# Reshaping an antibody Fv against a MarR family regulator

The starting design is an antibody Fv that sits against a largely helical target, a DNA-binding transcriptional regulator of the MarR family from Bacillota.

Target: MNKYRNYIIGYISRTRKKAQRFLERELKNHGLEELIPSHGSILSVLYENGGKLTMKEIADLIRRDKSTVTALANKLVKLGYIEKQKCEEDKRITYIVLTEKGKSIKNKFDLISKNLIDTAYKGFTEEEEDMLAKLLNKLNQNFSQK

Starting design: VH: QVQLQESGPGLVKPSETLSLTCTVSGGPINSRLFESGWIRQPPGKGLEWIGSINYKGRTYYNPSLKSRVTISVDTSKNQFSLKMNSMTAADTAVYYCARAQLYFDGNFLDLRFLGIKYWGQGTLVTVSS VL: QSALTQPPSVSGAPGQRVAISCTGSSANVGFDDGVHWYQQLPRTAPKLLIYGNNRRPSGVPDRFSGSQSGTSASLVITGLQPEDEADYFCQSEDFDEKATVFGTGTKVTVL

Here is the predicted structure of the unmutated complex.
């Protein structure tokens, strides 16, 4: 019999917490302890888009509201990873631009992201990955109104 | 700027194997999490996904083509490739290589597919004797 | 493998509004990754126009918008312009088939 049937939601919640702590440890181990994972979302989209995006474009790409993106971006500015530039042709437009410091950590950030995903699937066969995804989707659909 | 370019023969005989290569420029092919793939379009018709390969080397194939398709990556040459066996006239099409960058969302601890952003210009492959 | 259903063609005069439907299933259009749209101008490769149901990449005009509800999605072009004459394809990931699925395509004609 399935011993953990009554604990499944709690187990999912605890698993997410462990993944978060793993990512925070990885950031610390690479000298990036001042960052949180959500900062990584901004950096990730900048790396993939030539190092320069408007605040609106970032908010759209990472699916967060503008006020949240502004707060995250302000921290990254204070830490020196990005800077703000006004558009000369339209001063209502603010660009977010990677600094040299921000560019310099790209390889570390790429490695940390890869390590999280590789750790999650460690020891899984392709069949196990597929079954896990199927079962989690079934569980998710019981709560989803999509 | 990431750019994709297909290379390979424009003419293939019936029953022969098509071999196409996609060269990635503007950065190393393995610098980020990627899903790379092949899409074809018969003349005057729609787009058909052939298959893709993710950053871990796992492949996914269109079920109708799966028995005769192989997709692979050569990171040292910054390339990914398509082999398709047993070509027929029905396989005449423009073949596109394409690439999606998977974005890590640190808020949901998830990889997100945000569409197929990068496309090659396409290469016509004609199957004829 | 199933294609997502789109009308074969729609047309409108300059300045008008046209809408393109994309119909699938709960495993694709109705699933988490959403619907993406591509514009294909004559003799060119497709170009990403809308992603995640309703989001525009940099450089795509705001007269293009998208939506999704249930197992259907829609692309809307307002203020139709002559350069919008192209083929438009929807695309979704299909969870059950572990596959990428395109729509049948819609030709937009500007009158």
């Amino acid at each position: 019999m399935n011993k953990y049937r009554n604990y499944i939601i709690g187990y999912i919640s605890r698993t997410r917490k462990k993944a978060q702590r793993f990512l925070e440890r990885e950031l610390k181990n690479h000298g990036l302890e001042e960052l949180i994972p959500s900062h990584g979302s901004i950096l990730s989209v900048l790396y993939e888009n030539g190092g320069k995006l408007t605040m609106k474009e970032i908010a759209d790409l990472i699916r967060r509201d503008k006020s949240t993106v502004t707060a995250l971006a302000n921290k990254l500015v204070k830490l020196g990873y990005i800077e703000k530039q006004k558009c000369e042709e339209d001063k209502r437009i603010t660009y977010i631009v990677l600094t040299e410091k921000g560019k310099s950590i790209k390889n570390k950030f790429d490695l940390i992201s890869k390590n999280l995903i590789d750790t999650a699937y460690k020891g899984f066969t392709e069949e196990e990955e597929d079954m896990l995804a199927k079962l989690l989707n079934k569980l998710n659909q019981n709560f989803s109104q999509k | 700027q990431v750019q994709l370019q297909e290379s390979g023969p424009g003419l293939v005989k019936p029953s022969e194997t098509l071999s196409l290569t996609c060269t990635v420029s503007g950065g190393p092919i393995n610098s980020r999490l990627f899903e790379s793939g092949w899409i074809r379009q018969p003349p005057g018709k729609g787009l058909e996904w052939i298959g893709s390969i993710n950053y871990k080397g796992r492949t996914y194939y269109n079920p109708s083509l799966k028995s005769r398709v192989t997709i692979s990556v050569d990171t040292s040459k910054n390339q990914f490739s398509l082999k398709m066996n047993s070509m027929t006239a029905a396989d005449t099409a423009v073949y596109y290589c394409a690439r999606a960058q998977l974005y890590f969302d640190g808020n949901f601890l998830d990889l997100r597919f945000l569409g197929i952003k990068y496309w090659g210009q396409g290469t016509l492959v004609t199957v004829s004797s | 493998q199933s294609a997502l259903t789109q009308p074969p063609s729609v047309s409108g005069a300059p300045g008008q509004r046209v809408a393109i439907s994309c119909t699938g299933s709960s495993a694709n259009v109705g699933f988490d990754d959403g619907v993406h749209w591509y514009q294909q101008l004559p003799r060119t490769a497709p170009k990403l126009l809308i992603y995640g149901n309703n989001r525009r990449p940099s450089g795509v005009p705001d007269r293009f918008s998208g939506s999704q509800s249930g197992t259907s999605a829609s692309l809307v072009i307002t203020g139709l312009q002559p350069e919008d004459e192209a083929d438009y394809f929807c695309q979704s990931e299909d969870f059950d088939e572990k596959a990428t699925v395109f729509g049948t395509g819609t030709k937009v004609t500007v009158l």

Binder residues carry HC or LC for the heavy or light chain, and unprefixed residues belong to the target. Numbering runs sequentially along each chain rather than following an antibody scheme. All structures and binding outcomes here are predictions, with no experiment behind them.

CDR-H3 lies across the helices, with HC Phe104 and HC Leu109 against Leu23 and HC Leu111 against Ile117. Beside it, HC Arg32 pairs with Glu48 and Asp110, and HC Arg58 meets an acidic patch formed by Glu126, Glu129 and Asp130. The light chain touches Leu61 and Arg63 in one region and the C-terminal helix around Asn137 in another. Each step is compared with the baseline, the best design up to that point.

## 1. LC Arg55Val

With LC Arg55Val, predicted binding to the target drops. The original CDR-L2 arginine packs against Arg63 despite their shared positive charge. Valine removes that repulsion, yet the variant has no reliable pose from which to read contacts. Possibly the packing of a long side chain is worth more than the charge costs. The arginine stays.

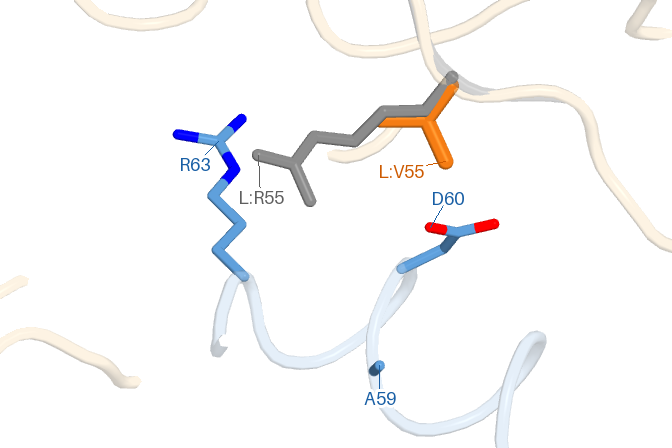
LC Arg55Val overlaid on the earlier pose near Ala59, Asp60 and Arg63, with the old side chain gray, the new one orange and target residues blue. Only one of the repeated predictions is pictured each time, with dashes for its possible hydrogen bonds; the discussion ignores those that don't recur across predictions.

## 2. LC Val29Ile

The LC Val29Ile variant shows sharply reduced binding in the prediction. This CDR-L1 valine has no consistent contact with the target, and the isoleucine variant cannot be placed with confidence. Contacts do not explain the loss, though the extra methylene may disturb the loop's own packing. The baseline stands.

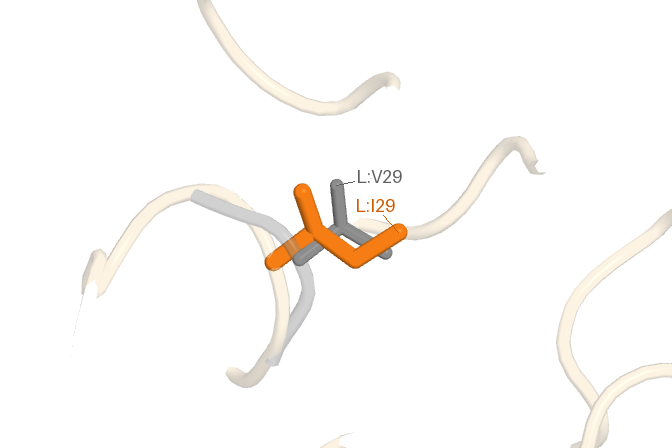
LC Val29Ile overlaid on the earlier pose, with no target residue near enough to draw.

## 3. HC Arg32Trp

The HC Arg32Trp variant's modelled binding outperforms the baseline. This CDR-H1 position gives up its salt bridges to Glu48 and Asp110. In exchange, the tryptophan hydrogen-bonds to the Asp110 backbone and lies against Ser113, Lys114 and Ile117. A broad ring on the helix surface plausibly buries more than a flexible arginine does.

The neighbors adjust too. HC Tyr55 and HC Lys56 engage Asp118 and HC Phe108 reaches Leu23, while HC Tyr103 leaves Val45 and HC Asn107 leaves Arg16 and Arg64. This variant becomes the baseline.

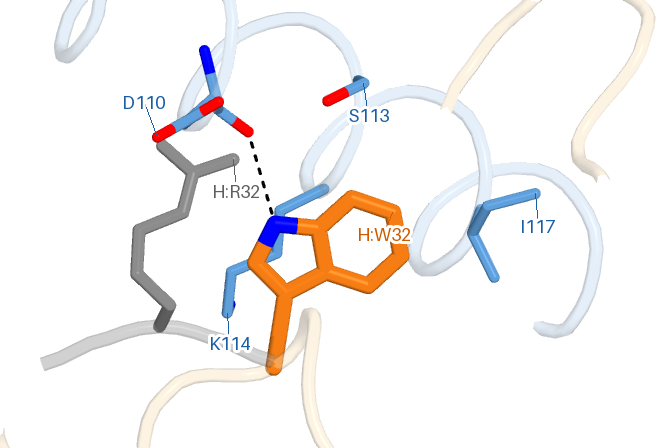
HC Arg32Trp beside Asp110, Ser113, Lys114 and Ile117, with the old binder overlaid on the new pose.

## 4. HC Tyr55Glu

Introducing HC Tyr55Glu decreases predicted affinity. The CDR-H2 tyrosine packs on Lys114 and hydrogen-bonds to Asp118, whereas glutamate settles on neither. A carboxylate might seem a good partner for the lysine, but it lacks the ring and is probably unwelcome beside the aspartate. HC Lys56 also ends up near the like charge of Lys114. A new salt bridge from HC Asp105 to Arg63 does not compensate, and the tyrosine is kept.

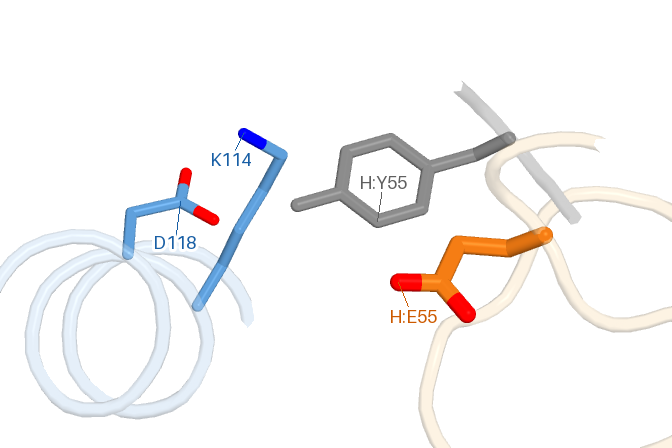
HC Tyr55Glu with Lys114 and Asp118.

## 5. HC Tyr103Asn and LC Arg56Glu

Given HC Tyr103Asn and LC Arg56Glu together, computed binding stays about level. In CDR-H3, the tyrosine only grazes Glu48, while the asparagine packs and hydrogen-bonds there. In CDR-L2, the arginine has no stable partner and the glutamate just brushes Leu61. Further contacts appear at Pro37, Ser41 and Glu48 without a net benefit, perhaps because exposed polar groups are served about as well by water. Neither replacement is retained.

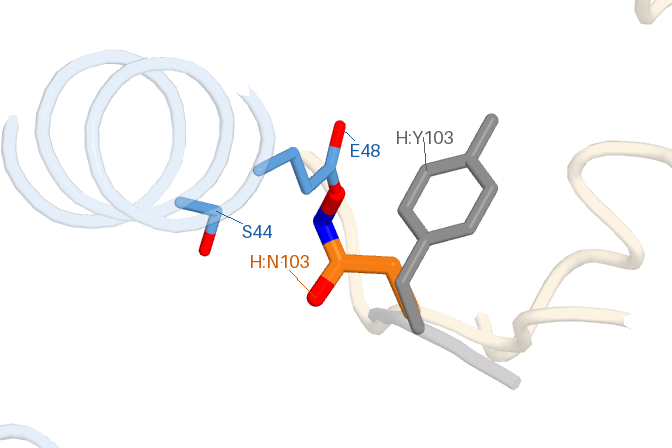
HC Tyr103Asn with Ser44 and Glu48.

## 6. HC Arg58Tyr and HC Asn107Leu

The variant with HC Arg58Tyr and HC Asn107Leu shows greatly reduced predicted binding. The tyrosine in CDR-H2 still packs on Glu126 but cannot form the arginine's salt bridges to the acidic patch. The leucine in CDR-H3 rests against Ser38, where the asparagine makes a hydrogen bond. HC Phe108 also loses its packing on Leu23, Gly40 and Phe109, although the loop gains contacts at Leu116 and Ser41. The damage cannot be apportioned between the replacements, and both are discarded.

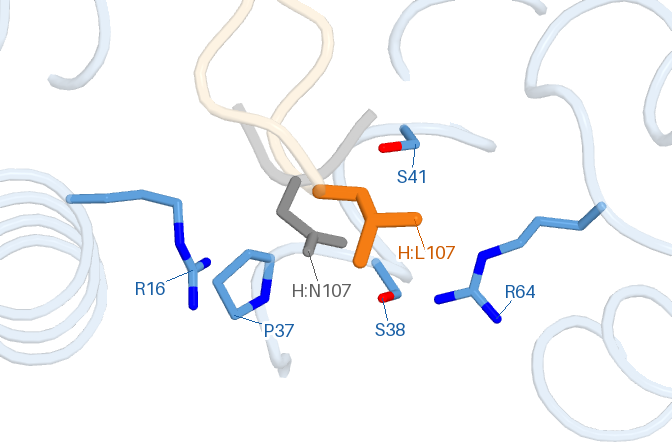
HC Asn107Leu among Arg16, Pro37, Ser38, Ser41 and Arg64.

## 7. LC Gly30Ser

The LC Gly30Ser variant's modelled binding parallels the baseline. The CDR-L1 glycine scarcely reaches Gln141, while serine hydrogen-bonds to both Asn137 and Gln141. CDR-H3 picks up packing at Gln20, Pro37 and Ser44 as well. The new bonds lie at the rim and may simply replace bonds to solvent. The glycine remains.

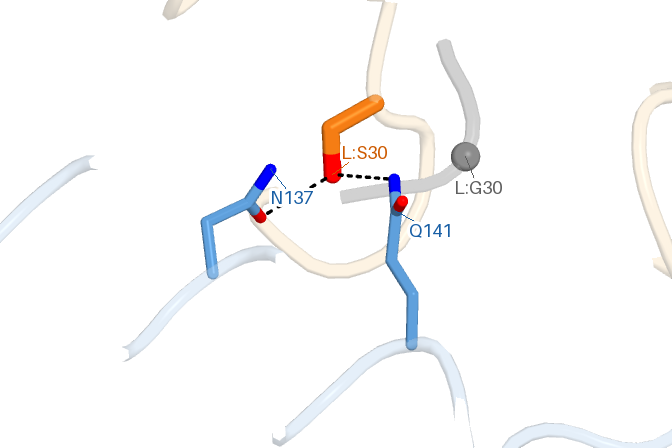
LC Gly30Ser with Asn137 and Gln141.

## 8. HC Arg58Lys and HC Asn107Ala

Introducing HC Arg58Lys with HC Asn107Ala lowers expected affinity. Lysine preserves the charge but makes only glancing contact with Glu126, and the salt bridges disappear. Alanine forfeits the hydrogen bond to Ser38, though its backbone bonds to Ser41. LC Phe95 gains packing on Asp130, while HC Trp32 and HC Tyr55 lose their hydrogen bonds to Asp110 and Asp118. Arginine's broad guanidinium may span the acidic patch better than a lysine amine, but either replacement could be responsible. The baseline is unchanged.

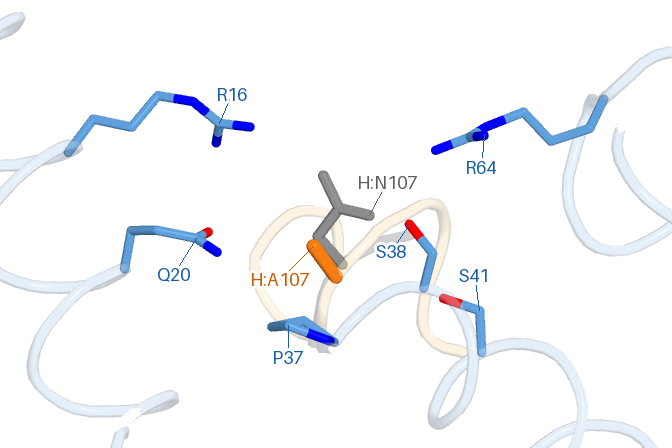
HC Asn107Ala among Arg16, Gln20, Pro37, Ser38, Ser41 and Arg64.

## 9. HC Phe108Trp and LC Phe95Ile

With HC Phe108Trp and LC Phe95Ile, predicted binding rises. The CDR-H3 phenylalanine occupies a mostly hydrophobic pocket lined by Leu23, Gly40 and Phe109. Tryptophan keeps these contacts and extends to Leu27, Pro37 and Ile112. It also hydrogen-bonds to Ser113, and its backbone pairs with that of Pro37. In CDR-L3, the isoleucine keeps the packing on Ala133 and adds Lys134.

Elsewhere, HC Asp110 forms a salt bridge with Arg16, and packing appears at Gln20 and Ser44. A better-filled pocket is an attractive explanation, but neither replacement is tested alone. Both enter the baseline.

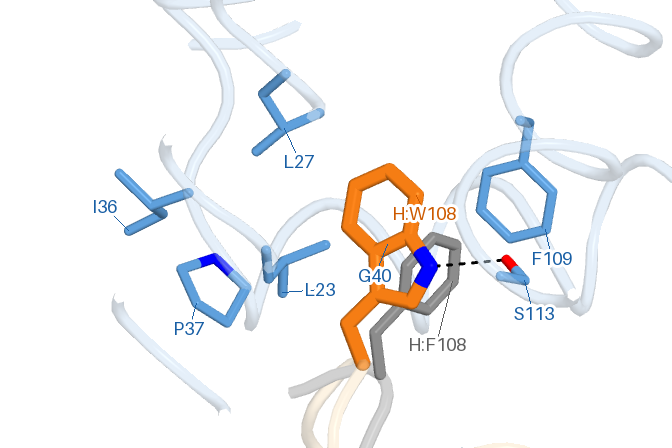
HC Phe108Trp among Leu23, Leu27, Ile36, Pro37, Gly40, Phe109 and Ser113.

## 10. HC Arg58Leu

The HC Arg58Leu variant shows reduced binding in the model. In this baseline the arginine forms salt bridges with Glu126 and Asp130, while the shorter, neutral leucine finds no lasting contact. The loss spreads, as HC Tyr55 releases Asp118, HC Leu111 leaves Ile117 and HC Gln101 loses its hydrogen bond to Glu48. Here position 58 changes alone, and the result agrees with the tyrosine and lysine variants: the arginine appears to anchor this edge of the interface. It is retained.

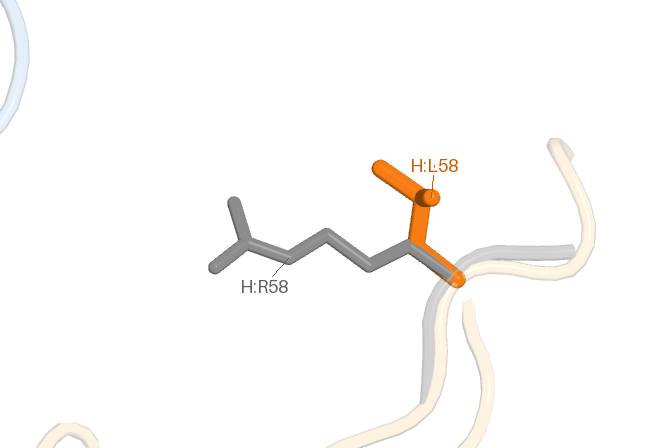
HC Arg58Leu with the old binder overlaid on the new pose and no target residue near enough to draw.

## 11. LC Tyr51Phe

The LC Tyr51Phe variant's predicted binding is on a par with the baseline. Either ring at this framework position packs on Leu61, suggesting that the hydroxyl contributes little. Hydrogen bonds from HC Trp32 to Asp110 and from HC Gly106 to Ser41 drop out at no evident cost. The replacement is not carried forward.

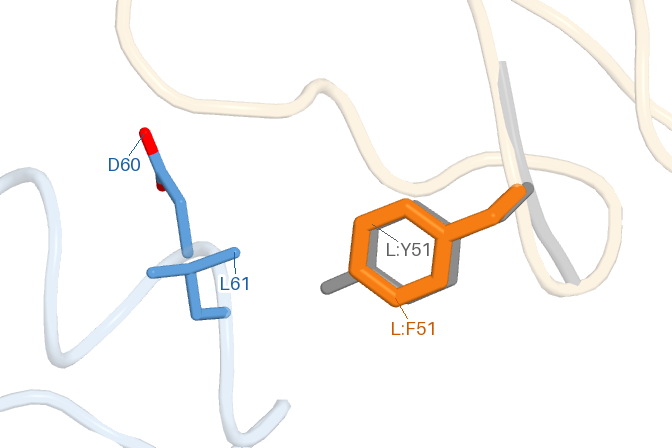
LC Tyr51Phe with Asp60 and Leu61.

## 12. HC Phe34Lys

Introducing HC Phe34Lys leaves computed affinity essentially unchanged. The CDR-H1 phenylalanine makes marginal contact with Glu48, and the lysine forms a salt bridge with it. The cost of desolvating the two charges may cancel their attraction. The baseline keeps its phenylalanine.

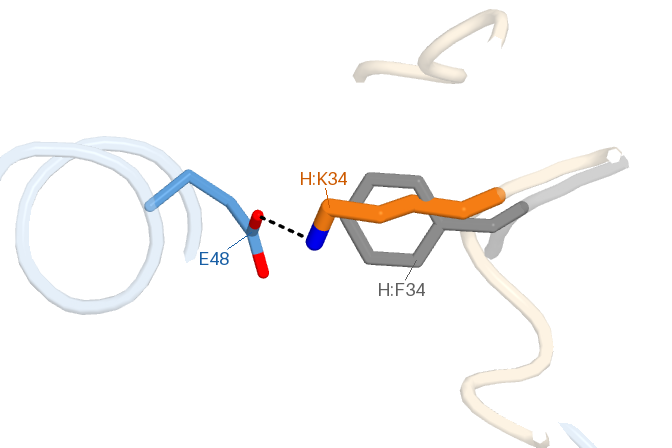
HC Phe34Lys with Glu48.

## 13. HC Asp105Met

Given HC Asp105Met, modelled binding holds roughly steady. The CDR-H3 aspartate both packs against Arg63 and forms a salt bridge with it, while methionine keeps only the packing. The bridge between HC Asp110 and Arg16 also goes. Either these ion pairs add little or the nonpolar side chain makes up for them. The aspartate stays.

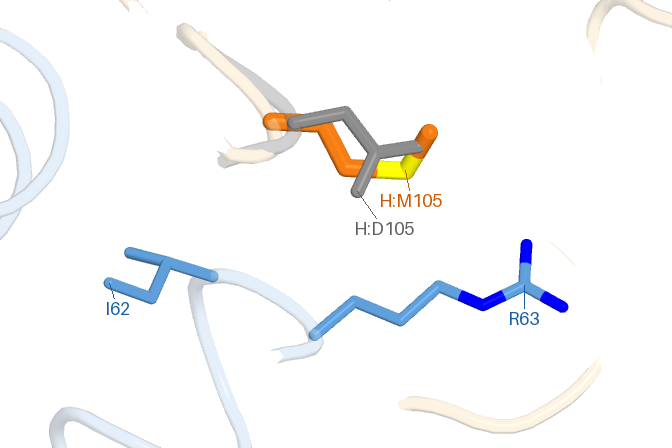
HC Asp105Met with Ile62 and Arg63.

## 14. LC Arg55Lys

The LC Arg55Lys variant shows much the same predicted binding as the baseline. Like arginine, lysine packs on Arg63 with a like charge nearby, and it also reaches Leu61. Taken with the valine result on the starting design, this suggests that the position prefers a long side chain and tolerates a positive charge. The baseline does not change.

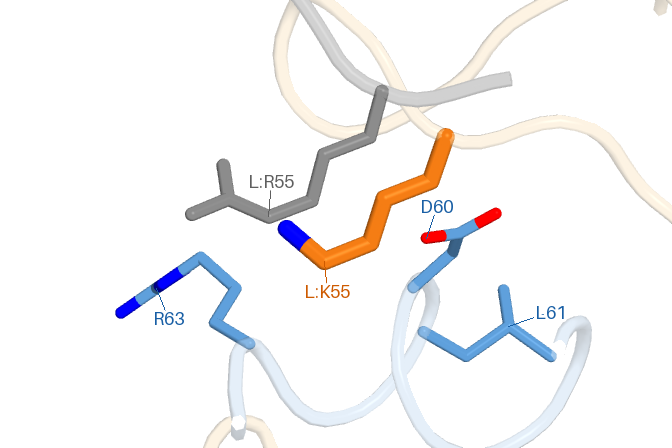
LC Arg55Lys with Asp60, Leu61 and Arg63.

## 15. LC Ser26Arg

The LC Ser26Arg variant's expected binding about matches the baseline. The CDR-L1 serine only skims Asn137, whereas the arginine packs on Gln141 and makes a backbone hydrogen bond there. Meanwhile HC Lys56 loses its salt bridge to Asp118. The changes may offset each other, or this rim may simply offer little. The serine is kept.

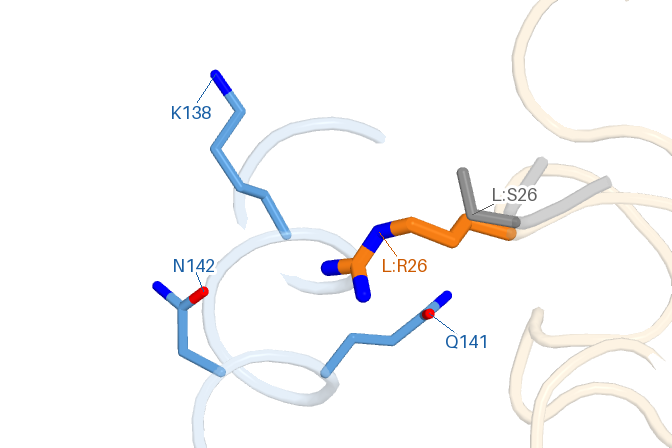
LC Ser26Arg with Lys138, Gln141 and Asn142.

## 16. HC Gln101Thr

Introducing HC Gln101Thr increases predicted affinity. The glutamine near the base of CDR-H3 packs on Glu48 and hydrogen-bonds to it, while threonine has no persistent target contact. The contacts therefore do not account for the gain. A short, beta-branched residue might steady the loop, but that is conjecture. This variant becomes the baseline.

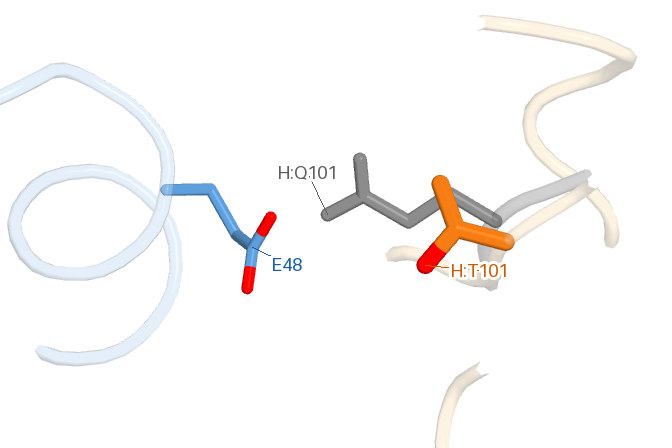
HC Gln101Thr with Glu48.

## The final design

The best design carries HC Arg32Trp, HC Gln101Thr, HC Phe108Trp and LC Phe95Ile. Its predicted binding is far better than that of the start, and its interface is modelled with confidence.

Final design: VH: QVQLQESGPGLVKPSETLSLTCTVSGGPINSWLFESGWIRQPPGKGLEWIGSINYKGRTYYNPSLKSRVTISVDTSKNQFSLKMNSMTAADTAVYYCARATLYFDGNWLDLRFLGIKYWGQGTLVTVSS VL: QSALTQPPSVSGAPGQRVAISCTGSSANVGFDDGVHWYQQLPRTAPKLLIYGNNRRPSGVPDRFSGSQSGTSASLVITGLQPEDEADYFCQSEDIDEKATVFGTGTKVTVL

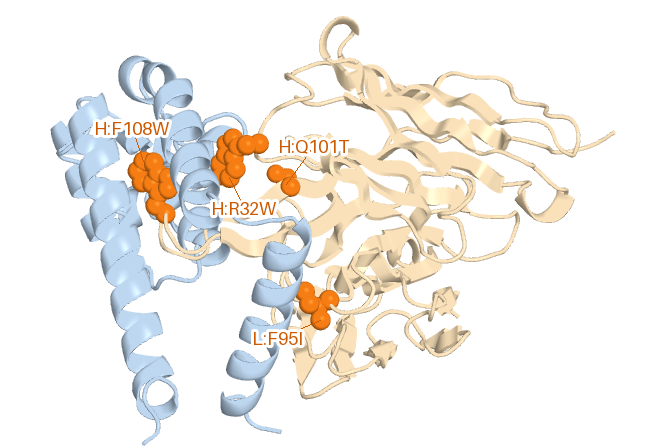
The whole final complex, with the target pale blue, the binder pale orange and side chains that differ from the start as orange spheres.

## What this target wants

The predictions favor large rings on the target's nonpolar surfaces. HC Trp108 fills the pocket around Leu23, Leu27, Phe109 and Ile112, supported by HC Phe104 and by the leucines at HC 109 and HC 111. Its benefit is seen only together with LC Ile95 on Ala133 and Lys134. Tryptophan is preferred to arginine at HC 32, along Ser113 and Lys114.

Among polar contacts, the predictions favor arginine at HC 58 facing Glu126 and Asp130, and tyrosine at HC 55 bonding to Asp118. They also prefer a long side chain at LC 55 against Arg63, and threonine over glutamine at HC 101.

They argue against replacing HC Arg58, putting glutamate at HC 55, shortening LC 55 to valine or enlarging LC Val29 to isoleucine. Extra polar contacts to Glu48 or Gln141 bring no clear gain in predicted binding, so a new hydrogen bond or salt bridge is not in itself a reason to keep a replacement.